Scientist: The target is a DUF4254 domain-containing protein from Mycobacteriales, with the sequence MSSELLWEAALSDHNQVLTEYLSYEMDPELVLLYPGVTDVTVPTAAAFHDAATRASALRTETGPADADHADSYHRAVTELTRRWRECEEYGRRLGHSHLPSEDAATLDKTVKLIRHARAAQTEFERASYLDRAQALISAFLTHSALRVSPAARRQLESLATVPALAGPPTRDRVP

The starting minibinder is MNALEKFISKFSHIFTEEERELAKVLTELFVVYPGAGKSLLKDQLPNVSDEDIDEFYEGMKEYRKEVRR

Colleague: All the structures and binding outcomes here are computed predictions, not measurements.

Scientist: What does L4F/E21Y do? The binder's L4 grazes the target's R154, and its E21 grazes M26.

Colleague: The pair is predicted to diminish binding sharply. F4 packs on R154 and Y21 on V162 and P163, but binder contacts with A151, L18 and S56 disappear. The added rings may disturb the overall fit, though neither can be singled out. The starting design remains our template.

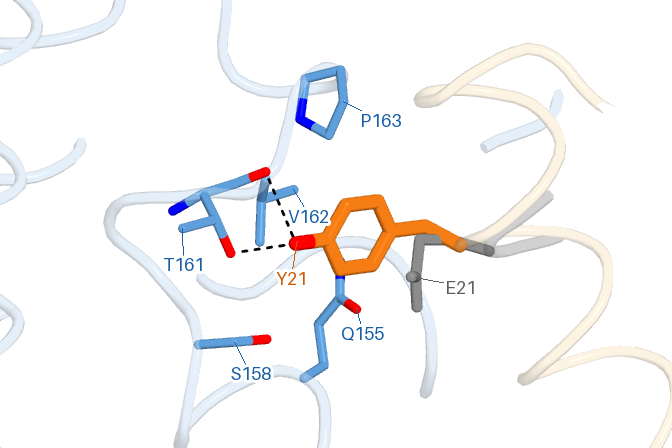
E21Y near target V162 and P163, with the old side chain gray, the new one orange and target residues blue. In every panel, a dashed line is a polar contact in that particular model; the text follows the consensus of the predictions, so the two can differ.

Scientist: And L40F? L40, in the binder's third helix, rests against target N15 and L18.

Colleague: It is predicted to boost binding and becomes the template. F40 keeps both contacts and also reaches L22. The larger ring probably covers this mostly hydrophobic patch more fully.

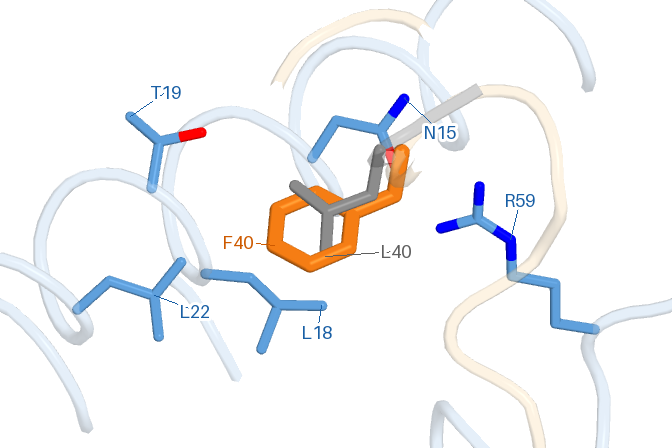
L40F beside target N15, L18, T19, L22 and R59.

Scientist: What about Y33R/G35N in the binder's loop? Y33 hydrogen-bonds to target H49 and packs on H49, A52 and T53. G35's backbone hydrogen-bonds to S56 and R59.

Colleague: This mutant is predicted to diminish binding, so we drop it. R33 keeps the H49 hydrogen bond but stops packing on that residue, while N35 retains the backbone bonds and adds more. Losing the aromatic ring or glycine's flexibility could outweigh those additions.

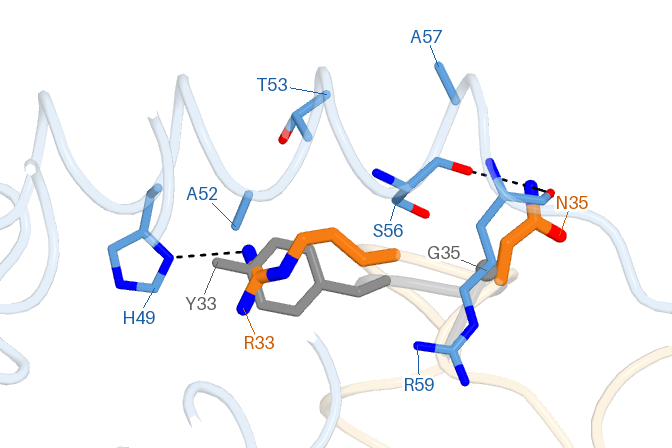
Y33R/G35N with target H49, A52, T53, S56 and R59.

Scientist: How does G37E/F40T fare? Binder G37 skims target R59 and E61, and F40 covers N15, L18 and L22.

Colleague: Predicted binding is greatly diminished, and the binder cannot be placed reliably. Threonine may cover too little of the patch, or glutamate may be repelled by E61. The template stands.

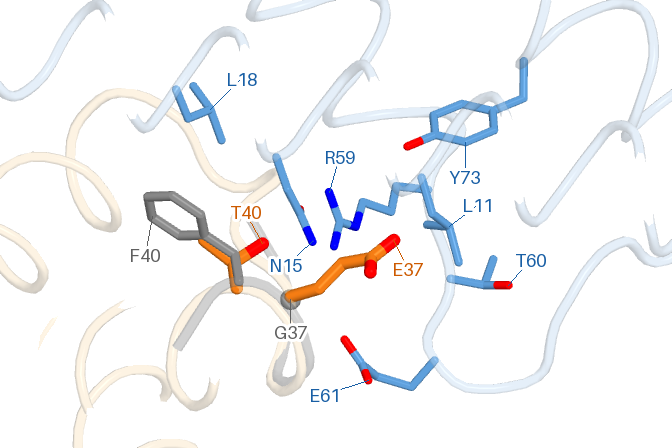
G37E/F40T laid onto the template's pose, near target N15, L18, R59 and E61.

Scientist: Take E28Y. In the binder's second helix, E28 touches target A151 and forms a salt bridge with R154.

Colleague: The prediction is much diminished binding, so E28 stays. Y28 lies against S149, P150 and A151, but a neutral ring cannot form the salt bridge. Binder E5 pairs with R154 instead, apparently without making up the loss.

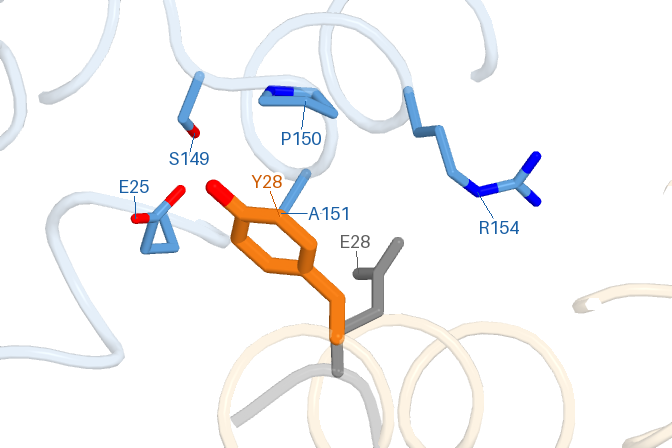
E28Y among target E25, S149, P150, A151 and R154.

Scientist: What happens with Y33A/G35I? Binder Y33 sits on target H49, A52 and T53, with G35's backbone bonded to S56 and R59.

Colleague: It is predicted to diminish binding severely, with no dependable docking arrangement, and is set aside. Alanine removes the ring and its hydroxyl, while branched isoleucine may strain the loop. Either could be responsible.

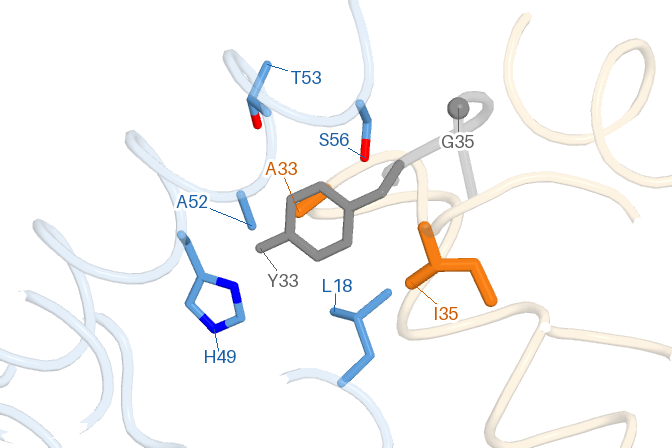
Y33A/G35I with target L18, H49, A52, T53 and S56.

Scientist: And L4E/L26I? Binder L4 only brushes target R154, as L26 does L22.

Colleague: Predicted binding is essentially unchanged, as is the template. E4 still just brushes R154, and I26 makes no consistent contact. Both positions seem peripheral, and an opposite charge nearby does not guarantee a salt bridge.

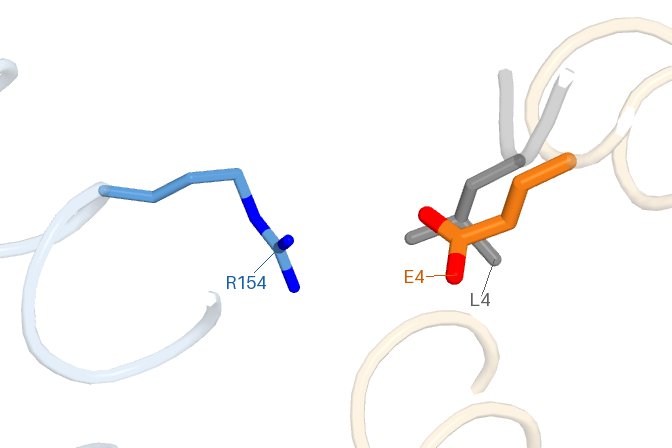
L4E near target R154.

Scientist: What of P34G? This proline in the binder's loop lightly touches target S56.

Colleague: It is expected to leave binding about level, so we keep P34. Glycine touches S56 just as lightly, and neighboring G35 loses its bond to R59. Proline's rigidity appears dispensable here.

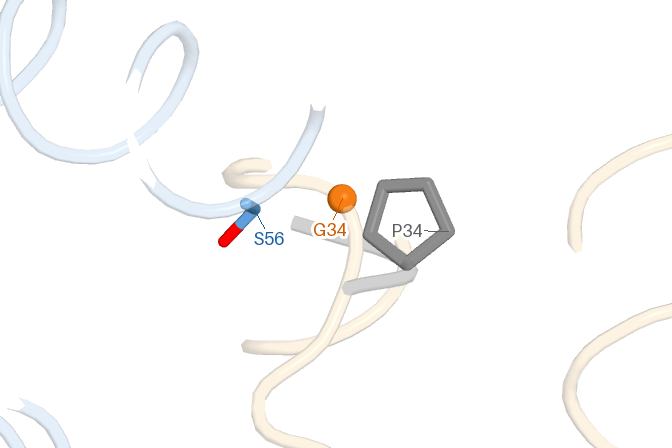
P34G near target S56.

Scientist: Consider E28Y/G35D. Binder E28 contacts target A151 and pairs with R154, while G35 bonds through its backbone to S56 and R59.

Colleague: Together they are predicted to diminish binding greatly, leaving the pose uncertain, and neither is kept. E28Y is already costly alone, so this says little about D35 except that it offers no rescue.

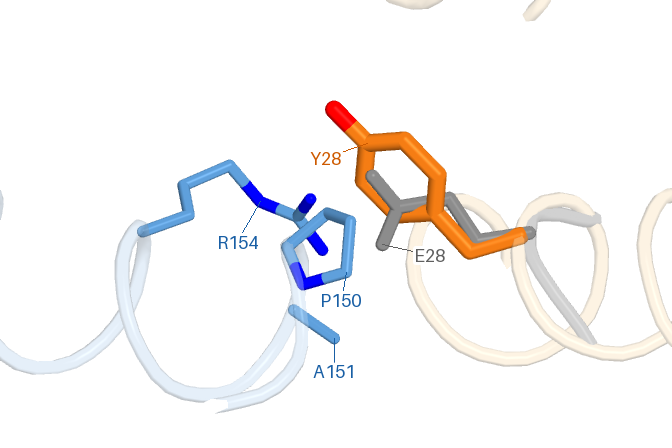
E28Y laid onto the template's pose, beside target P150, A151 and R154.

Scientist: How about Q44L? In the binder's third helix, Q44 hydrogen-bonds to target T19 and packs on L22.

Colleague: Leucine is predicted to diminish binding, so glutamine stays. L44 scarcely reaches either residue. It has no amide to bond with threonine's hydroxyl, which probably explains the drop.

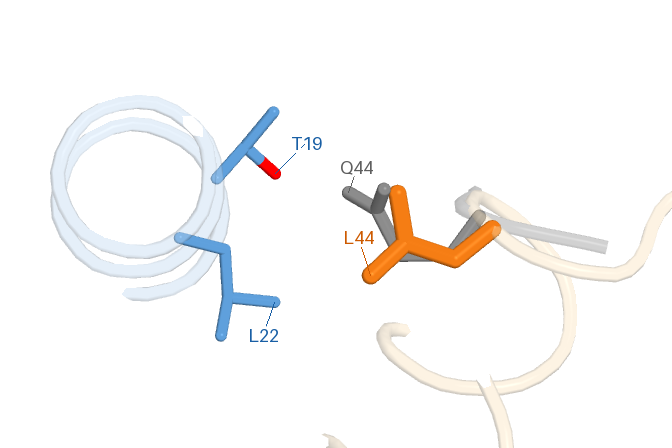
Q44L beside target T19 and L22.

Scientist: What does L4W/A36I do? Binder L4 grazes target R154, and A36, in the loop, grazes L18.

Colleague: This pair is predicted to boost binding, and both substitutions enter the template. I36 packs on L18, whereas W4 has no lasting target contact. Fuller burial of L18 is a plausible reason, though this mutant cannot separate the two effects.

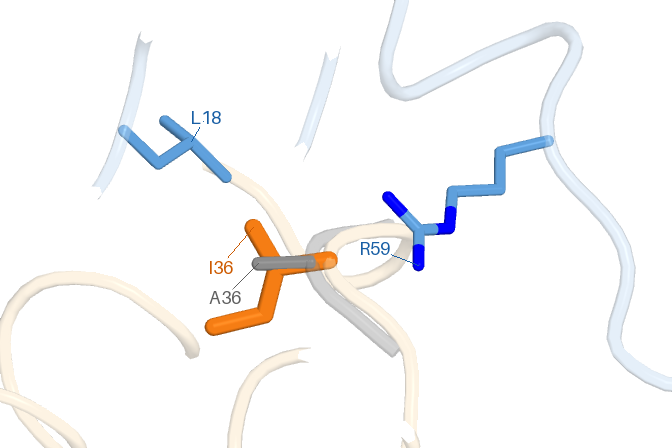
A36I beside target L18 and R59.

Scientist: And E28Y/V32R? Binder E28 pairs with target R154, while V32, at the end of the same helix, has no regular partner.

Colleague: Binding is predicted to diminish steeply, and the template holds. R32 reaches H49, but Y28 merely skims E25. The missing salt bridge is again a likely cause.

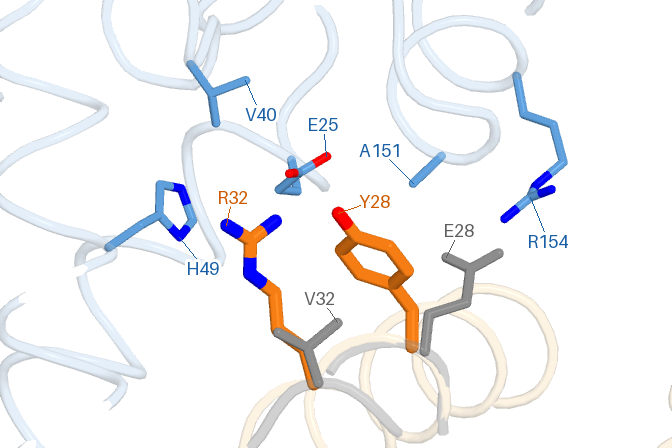
E28Y/V32R with target E25, V40, H49, A151 and R154.

Scientist: What about V25N? V25, in the binder's second helix, packs on target M26 and A151.

Colleague: Diminished binding is the prediction, so we retain valine. N25 still meets M26 but loses A151, and binder Q44 slips off L22. A polar amide probably suits these nonpolar neighbors poorly.

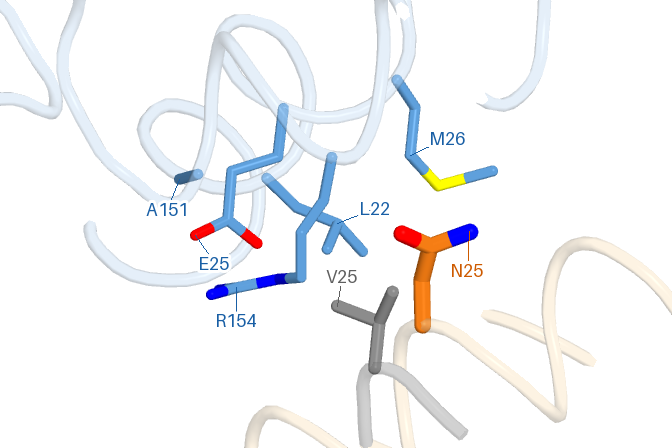
V25N among target L22, E25, M26, A151 and R154.

Scientist: Suppose we revert with W4L. W4, in the binder's first helix, makes no consistent contact with the target.

Colleague: Predicted binding hardly moves, and the template keeps W4. Leucine just grazes R154. Since this mutant still carries I36, the earlier gain most likely comes from A36I.

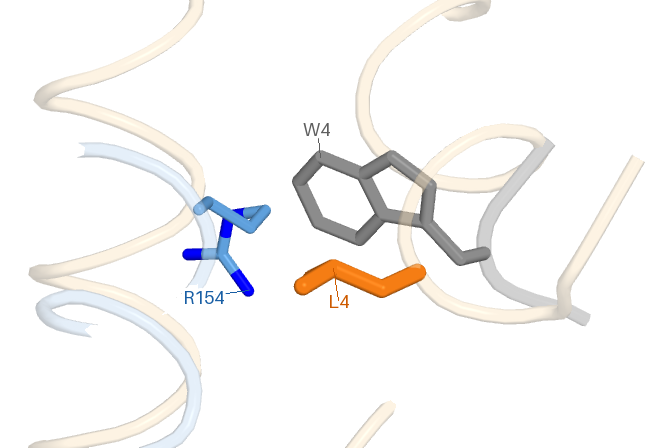
W4L near target R154.

Scientist: How does K24M/E28Y fare? Binder K24 lies against target R154, positive beside positive, while E28 forms the salt bridge.

Colleague: It is predicted to diminish binding markedly and is not adopted. M24 packs on R154 without the repulsion, and Y28 meets S149 and P150. But the binder shifts, taking Y33 off T53 and S56, and F40 off L22. Removing a like charge seems unable to offset losing E28.

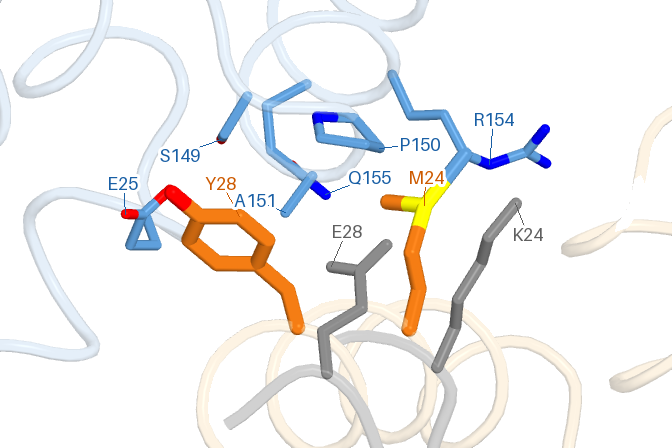
K24M/E28Y with target E25, S149, P150, A151, R154 and Q155.

Scientist: And K38E/Y57F? Both binder residues pack on target E61, and K38's backbone also hydrogen-bonds to it.

Colleague: Binding is predicted to stay much the same, so the template does too. E38 keeps the backbone bond despite bringing like charges together, and F57 keeps the packing. Neither contact appears to need lysine's charge or tyrosine's hydroxyl.

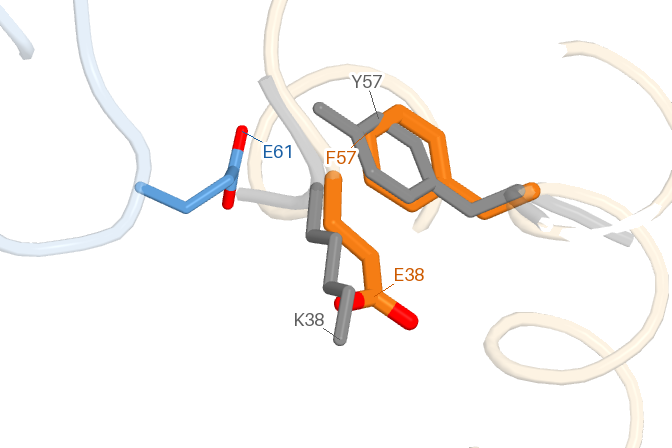
K38E/Y57F beside target E61.

Scientist: Which design comes out best overall?

Colleague: L4W/A36I/L40F, which is predicted to boost binding greatly over the start: MNAWEKFISKFSHIFTEEERELAKVLTELFVVYPGIGKSFLKDQLPNVSDEDIDEFYEGMKEYRKEVRR

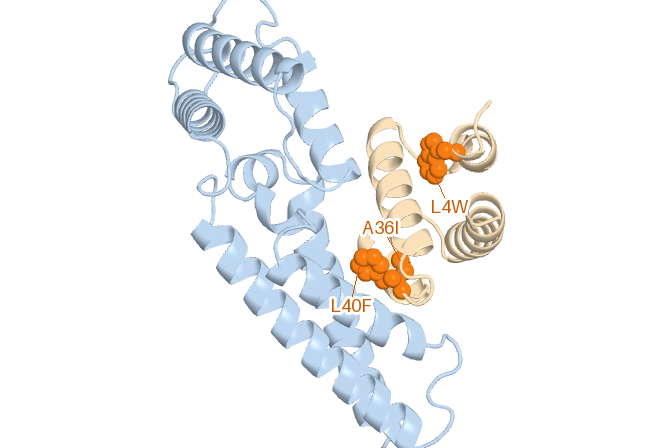
The final complex, with the target pale blue, the binder pale orange and side chains differing from the start as orange spheres.

Scientist: So what does this target want from a binder?

Colleague: The predictions favor fuller hydrophobic coverage of the target's L18 and L22, with phenylalanine at binder position 40 and isoleucine at 36, plus a nonpolar valine at 25 against M26 and A151. They favor glutamate at 28 to pair with R154 and glutamine at 44 to bond with T19. In the loop, they favor keeping Y33 against H49 and G35 against S56 and R59, although the evidence comes only from combined substitutions. Binder S39 also bonds to N15 and R59, but is untested. Positions 4, 26, 34, 38 and 57 tolerate the substitutions tried. The things to avoid are trading the salt bridge at 28 for aromatic bulk, putting a polar amide at 25, and giving up the hydrogen bond at 44.